A minibinder against the molybdopterin synthase sulfur carrier subunit

The target was the molybdopterin synthase sulfur carrier subunit from Gammaproteobacteria.

Target sequence: MINIKVLFFANFRELLGCSSMSVELKANADIGDLCDAIKEKGENWSALFSNVQSNVKTDLQSKLMIAVNQEMTTLEYSLKNGDEVAFFPPVTGG

Starting binder sequence: SMALFVAAMMAIASLSPKKLRKALRDVEENGGEIDPEIMKIVRERARENLKEEGMDEGYSDKKLERMIKRALRNNRDFLEMYLEENQ

A model of the two together, with the target as the first chain:
Amino acid sequence: MINIKVLFFANFRELLGCSSMSVELKANADIGDLCDAIKEKGENWSALFSNVQSNVKTDLQSKLMIAVNQEMTTLEYSLKNGDEVAFFPPVTGG
Amino acid sequence: SMALFVAAMMAIASLSPKKLRKALRDVEENGGEIDPEIMKIVRERARENLKEEGMDEGYSDKKLERMIKRALRNNRDFLEMYLEENQ
Repeated sequence: MINIKVLFFANFRELLGCSSMSVELKANADIGDLCDAIKEKGENWSALFSNVQSNVKTDLQSKLMIAVNQEMTTLEYSLKNGDEVAFFPPVTGG
Repeated sequence: SMALFVAAMMAIASLSPKKLRKALRDVEENGGEIDPEIMKIVRERARENLKEEGMDEGYSDKKLERMIKRALRNNRDFLEMYLEENQ
């Protein structure tokens, strides 16, 4: 099992009611697996990540930026224990 | 810090496509020196982003600029894909 520190910025923090959380995943999990685990937390969480796989053309929060250890990443990035993952919108005020 | 990186990336992503393309060219071609007008815009927006997160303390203009340049250099491929998706 690996432990991932997750950080939420901008309006994501307000929508979810938290700025950070820890997520435990299986070894060799990728960012896609992290997103799936977060979606299971509840409706606000699931709605935040609806654009990751299925809806990419909405005005508000249609695009989700993901960084691991201060570098932008893809859904296929293999996570390591202690990795720090940030979720944030692409546009300020957005 | 992740907050500084995120503030910089959000500011960079907020640029018009024309300005973003120029910033990407400048960072690669001019030894990392970016058009001063573009740098001013991004730096000011990054500082606003930090203030919104409550994390404006201790970041000089020079530190912000170094993070902005690093973010542009290290994330060129992502930013080019971002430009294509926002056209």

All structures and binding outcomes described here were predicted by computation, and none was measured experimentally.

The first variant combined Phe5Ala and Glu53Asp, and its predicted binding was about level with that of the parent, the best design so far. Phe5, in the binder's first helix, had lain against target Ala67, Gln70, Glu71 and Met72; alanine reached only Gln70, although binder Met9 now met Ala67. In the third helix, Asp53 gave up the glutamate's contact with target Phe9 but kept its salt bridge to Arg13 and hydrogen bond to the Ala10 backbone. The mutations may have been individually harmless or may have offset each other, and neither was retained.

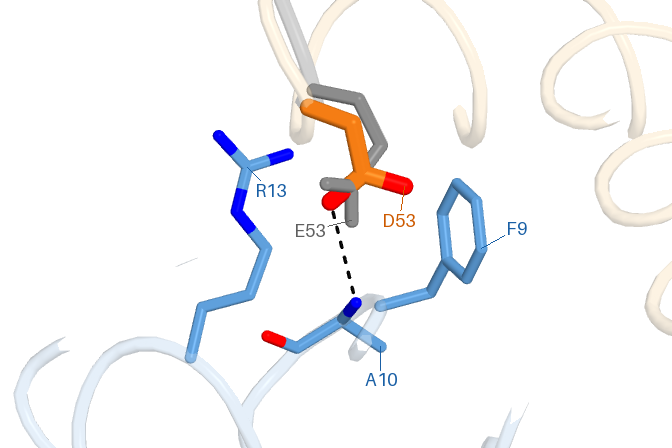
Glu53Asp beside target Phe9, Ala10 and Arg13, with the old side chain in gray, the new one in orange and target residues in blue. Only one of the repeated predictions is pictured each time, with dashes for its possible hydrogen bonds; the description keeps to bonds found in a majority of the models.

Relative to the parent, Ala3Arg with Phe5Ile seemed to disfavor complex formation in the model. Arg3 rested on target Phe9 as the alanine had, whereas Ile5 kept only Gln70 of the aromatic ring's partners. The contacts cast suspicion on position 5, though this pair alone could not settle the cause.

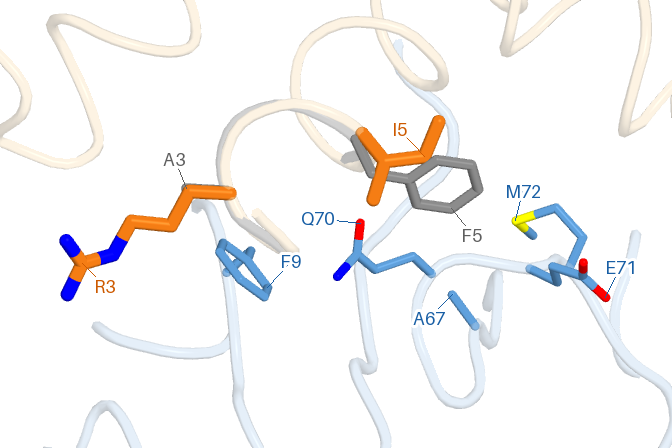
Phe5Ile and Ala3Arg with target Phe9, Ala67, Gln70, Glu71 and Met72.

Ala13Ser left predicted affinity essentially unchanged. This first-helix alanine had only grazed target Pro90, and serine was similarly loose against Met65 and Val91. A small side chain at the margin could apparently take a hydroxyl without consequence.

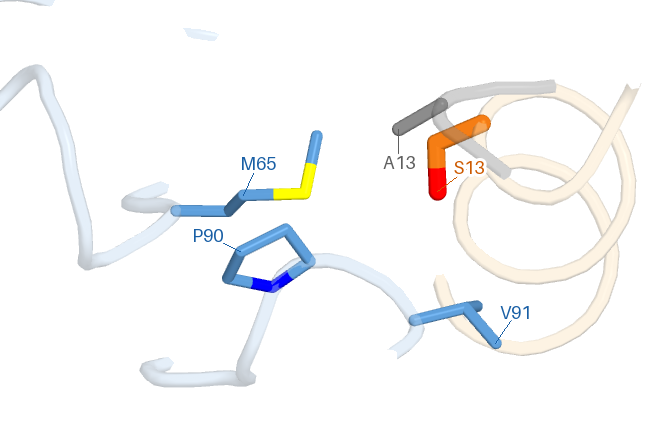
Ala13Ser near target Met65, Pro90 and Val91.

The binder carrying Ser14Gly showed no appreciable change in computed affinity. Serine had made no persistent contact with the target, and glycine merely brushed Val91, so there was little to lose.

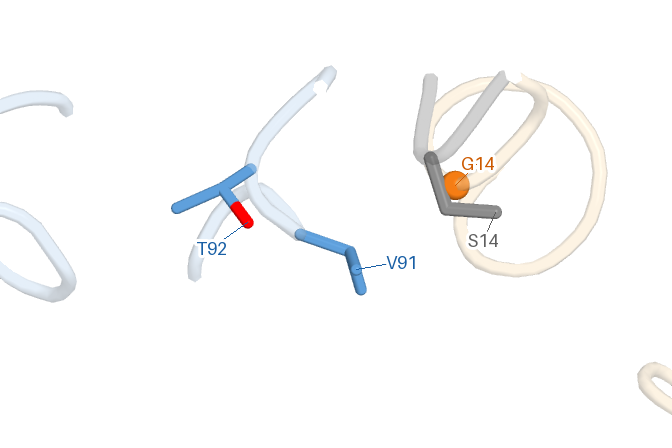
Ser14Gly near target Val91 and Thr92.

For Phe5Arg with Tyr82Phe, the predicted outcome was a large loss. The binder could no longer be placed reliably on the target, so no new contacts could be read. Tyr82, in the fourth helix, had only skirted target Pro90 and Val91, which made a charged side chain on the partly nonpolar patch around Ala67 and Met72 the likelier cause.

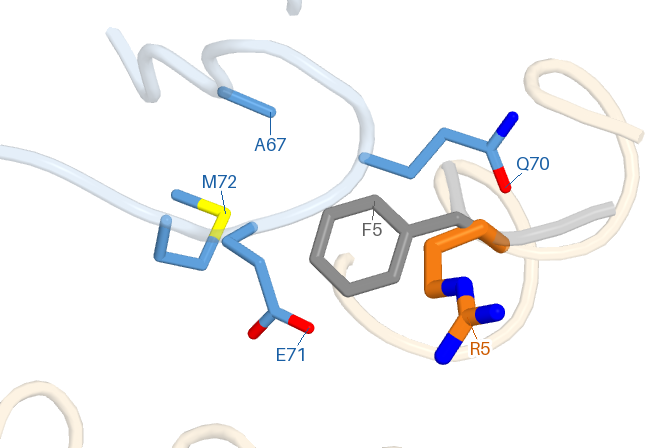
Phe5Arg with target Ala67, Gln70, Glu71 and Met72.

Phe5Lys with Asn49Ser was predicted to disfavor the complex strongly. Lys5 retained only target Gln70 and formed no salt bridge with nearby Glu71, while the third-helix serine lost just a faint contact with Thr92. Although neither mutation was isolated, the result again suggested that a flexible, positive side chain was a poor substitute for the flat ring.

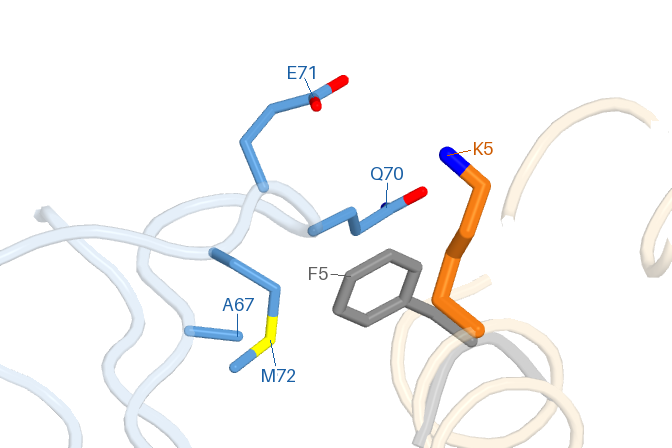
Phe5Lys with target Ala67, Gln70, Glu71 and Met72.

Phe5Leu with Glu53Asp lowered predicted affinity. Asp53 preserved the links to target Phe9, Ala10 and Arg13, but Leu5 reached only Gln70, and binder Asn75 lost its hydrogen bond to the target's Met72 backbone. New contacts from binder Ser1 to Gln70 and binder Met10 to Ala10 evidently did not compensate. Alanine at position 5 had been tolerated alongside the same aspartate, so lost ring contacts could not be the whole explanation; leucine's bulkier, branched shape may also have fitted poorly.

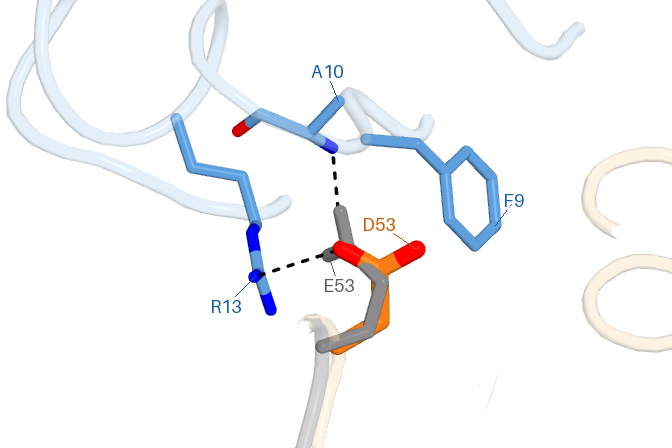
Glu53Asp with target Phe9, Ala10 and Arg13.

With Arg70Lys, the binder showed about the same modelled affinity as the parent. The fourth-helix arginine had made only a glancing contact with the target's Gln70, and lysine made no steady one. The exchange conserved the charge and removed little.

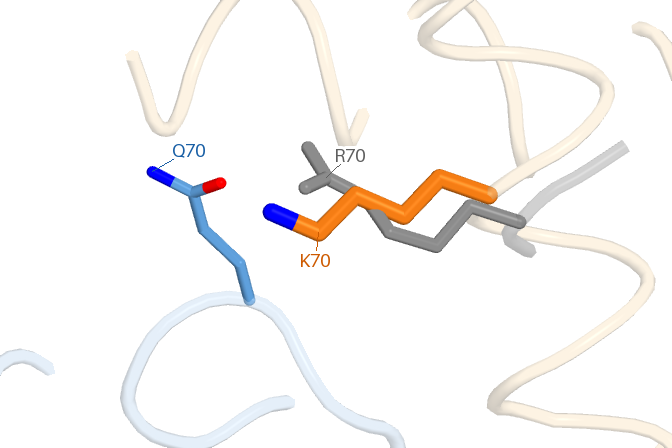
Binder Arg70Lys near target Gln70.

The predicted outcome of Glu53Ser with Glu85Leu was a wash. Serine gave up the salt bridge and the contacts with target Phe9 and Ala10, leaving a backbone hydrogen bond to Arg13. Meanwhile Leu85, at a previously unengaged fourth-helix position, settled against target Gln61, and binder Met10 and Met55 reached Ala10 and Phe9, respectively. Either the added packing compensated or the salt bridge was dispensable.

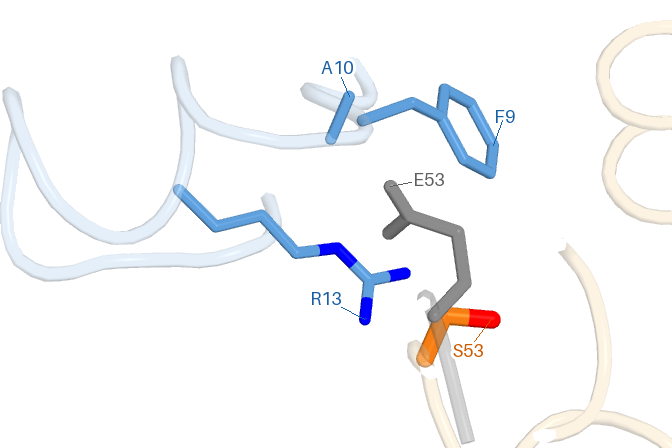
Glu53Ser with target Phe9, Ala10 and Arg13.

Met2Ala with Tyr82Phe appeared to leave the modelled complex about as favorable as before. Met2, at the start of the first helix, had spread across target Leu7, Phe9, Asn69, Gln70, Glu84 and Ala86, a surface that alanine only skimmed. Phe82 made no lasting contact, and binder Phe5 lost touch with Glu71. The contacts did not explain why so much packing could be spared. The tolerance of Tyr82Phe here did, however, point further to Phe5Arg as the cause of the earlier large loss.

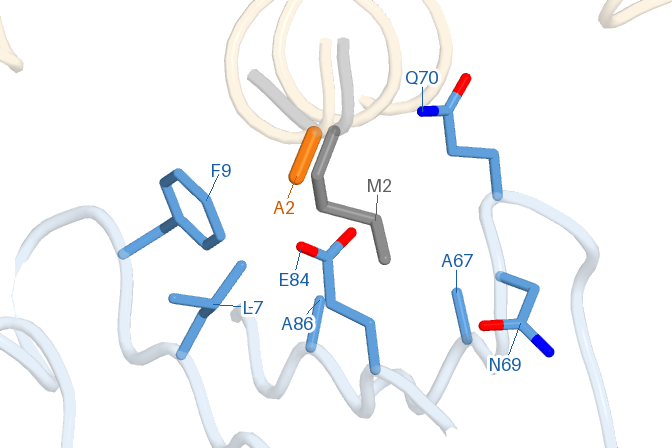
Met2Ala with target Leu7, Phe9, Ala67, Asn69, Gln70, Glu84 and Ala86.

Asn75Leu reduced computed affinity. From the fourth helix, the asparagine had both leaned on target Met72 and hydrogen-bonded to its backbone, and leucine could only do the former. Binder Phe5 and Met9 also lost Met72, and Phe5 lost Glu71, suggesting that the amide helped to position the neighboring hydrophobic side chains.

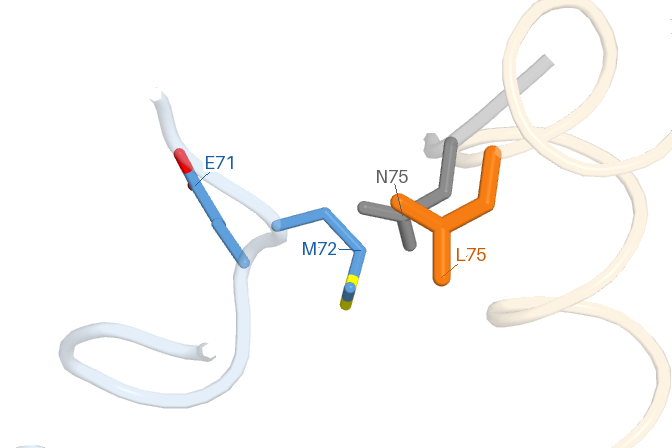
Asn75Leu with target Glu71 and Met72.

The binder carrying Asn75Thr showed a loss of predicted affinity. Threonine stayed against target Met72 but, despite its hydroxyl, made no hydrogen bond to the backbone. Polarity alone thus seemed insufficient, and the reach and geometry of the asparagine amide probably mattered.

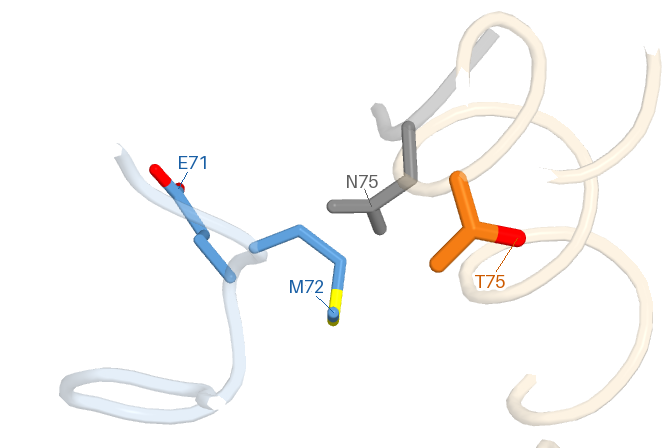
Asn75Thr with target Glu71 and Met72.

For Phe5Leu alone, the computed result was a loss. Leucine again kept target Gln70 and gave up Ala67, Glu71 and Met72, and a new backbone hydrogen bond from binder Ser1 to Gln70 and a contact from binder Glu85 to Thr58 did not restore the balance. Leucine was therefore sufficient to account for the earlier decline seen together with Glu53Asp.

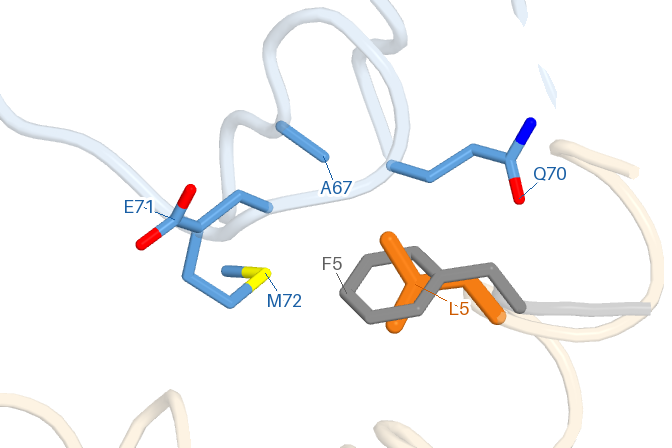
Phe5Leu with target Ala67, Gln70, Glu71 and Met72.

Met2Leu with Glu53Lys was predicted to weigh heavily against complex formation. Leu2 kept much of the methionine's footprint, losing target Phe9 and Asn69. Lys53 lay against Phe9 and Ala10 but lacked both the backbone hydrogen bond and the salt bridge, and it brought a positive charge toward target Arg13. Since variants with Ala2 or neutral Ser53 had been tolerated, charge repulsion was the most plausible explanation, though it was not tested separately.

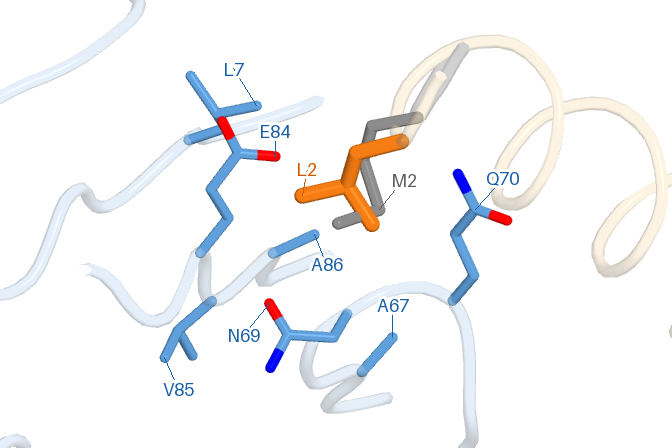
Met2Leu with target Leu7, Ala67, Asn69, Gln70, Glu84, Val85 and Ala86.

Phe5Ile by itself lowered modelled affinity. Like leucine, isoleucine touched only target Gln70, and it could account for the earlier loss without any contribution from Ala3Arg. Hydrophobicity was apparently not enough, as neither branched side chain followed the ring across Ala67, Glu71 and Met72.

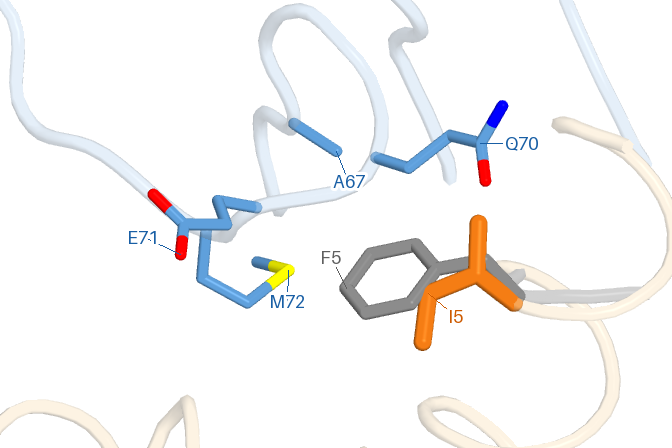
Phe5Ile with target Ala67, Gln70, Glu71 and Met72.

With Ala3Thr, the binder showed no real change in expected affinity. Threonine sat against target Phe9 just as alanine had, and its extra bulk and hydroxyl found no new partner. The starting design remained the parent.

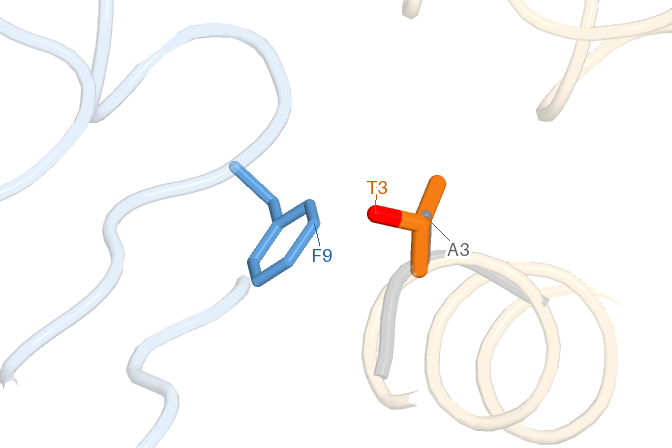
Ala3Thr beside target Phe9.

The predicted outcome of Met9Tyr with Glu53Asp was a gain, and this variant became the parent. In the first helix, Tyr9 took over the methionine's contacts with target Met72 and Phe88, where a rigid aromatic ring could suit both a sulfur-containing and an aromatic neighbor. Asp53 kept the contact with target Phe9, the Ala10 hydrogen bond and the Arg13 salt bridge, and also lay closely against Arg13. Binder Phe78 exchanged target Met65 for Thr73. Neither mutation had been tried alone, so the credit belonged to the pair.

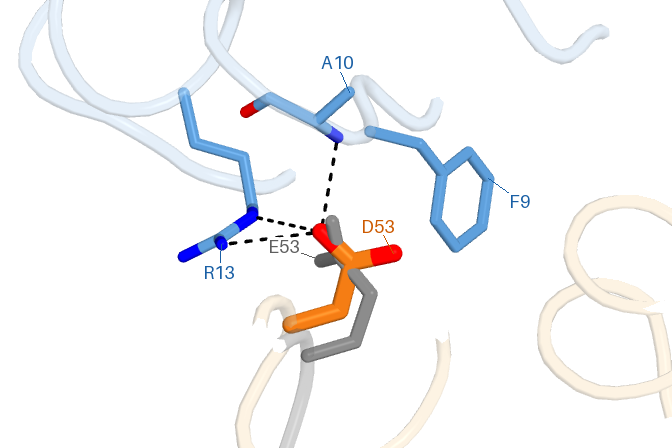
Glu53Asp with target Phe9, Ala10 and Arg13.

Relative to this new parent, Tyr82His seemed to favor complex formation in the model, and it was carried forward. In that parent, Tyr82 had hydrogen-bonded to the backbone of Val91 and Gly93 in the target's C-terminal tail, whereas histidine only grazed Val91. These local contacts did not explain the gain. One possibility was that the smaller ring let the binder seat better elsewhere.

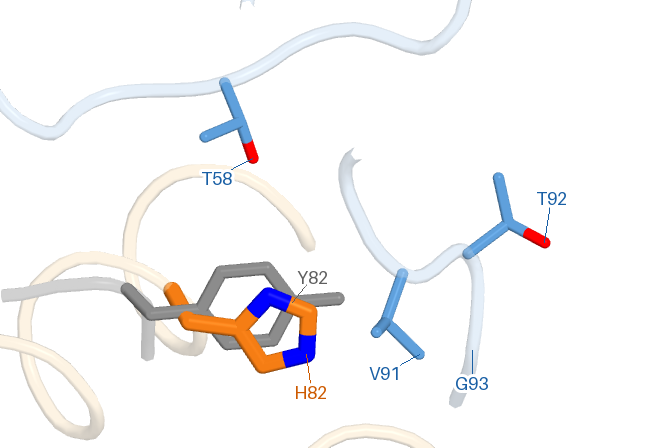
Tyr82His near target Thr58, Val91, Thr92 and Gly93.

The best design overall carried Met9Tyr, Glu53Asp and Tyr82His. It was predicted to bind far better than the starting design, and its interface was modelled with confidence.

Final binder sequence: SMALFVAAYMAIASLSPKKLRKALRDVEENGGEIDPEIMKIVRERARENLKEDGMDEGYSDKKLERMIKRALRNNRDFLEMHLEENQ

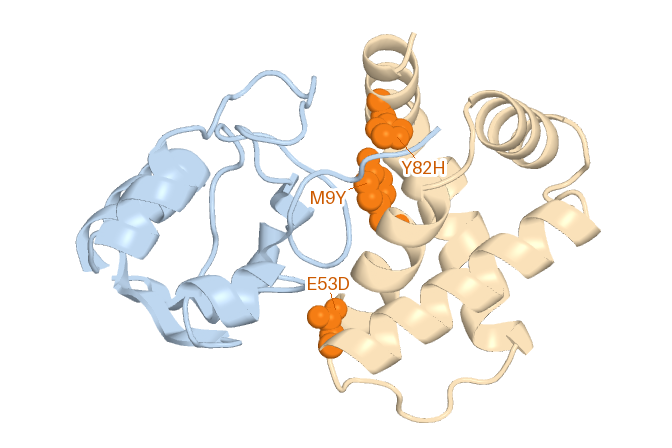
The final complex, with the target in pale blue, the binder in pale orange and the side chains that differ from the start as orange spheres.

Taken together, the predictions favored a binder that gathered aromatic side chains around target Met72 and Phe88. Phenylalanine was preferred at binder position 5, spanning Ala67, Gln70, Glu71 and Met72. Leucine and isoleucine were unfavorable there, and variants with lysine or arginine fared much worse; alanine was tolerated in its one pairing with Asp53. Binder Tyr9, introduced together with Asp53, bridged Met72 and Phe88, while the untested Val6, Met10 and Phe78 supplied further nonpolar packing.

Among the polar positions, the predictions favored asparagine at binder position 75, whose hydrogen bond to the target's Met72 backbone neither leucine nor threonine reproduced. At position 53 they favored an acidic side chain facing target Arg13 and the Ala10 backbone, although serine was tolerated alongside Leu85; a positive charge there appeared best avoided. Histidine outperformed tyrosine at position 82 despite making less contact. Binder Arg70 and Asn74 hydrogen-bonded to target Gln70 and Glu71, respectively, in the final model, but the value of those bonds was not tested. Binder positions 2, 3, 13, 14 and 70 accepted small or conservative replacements in the starting design, with no predicted benefit.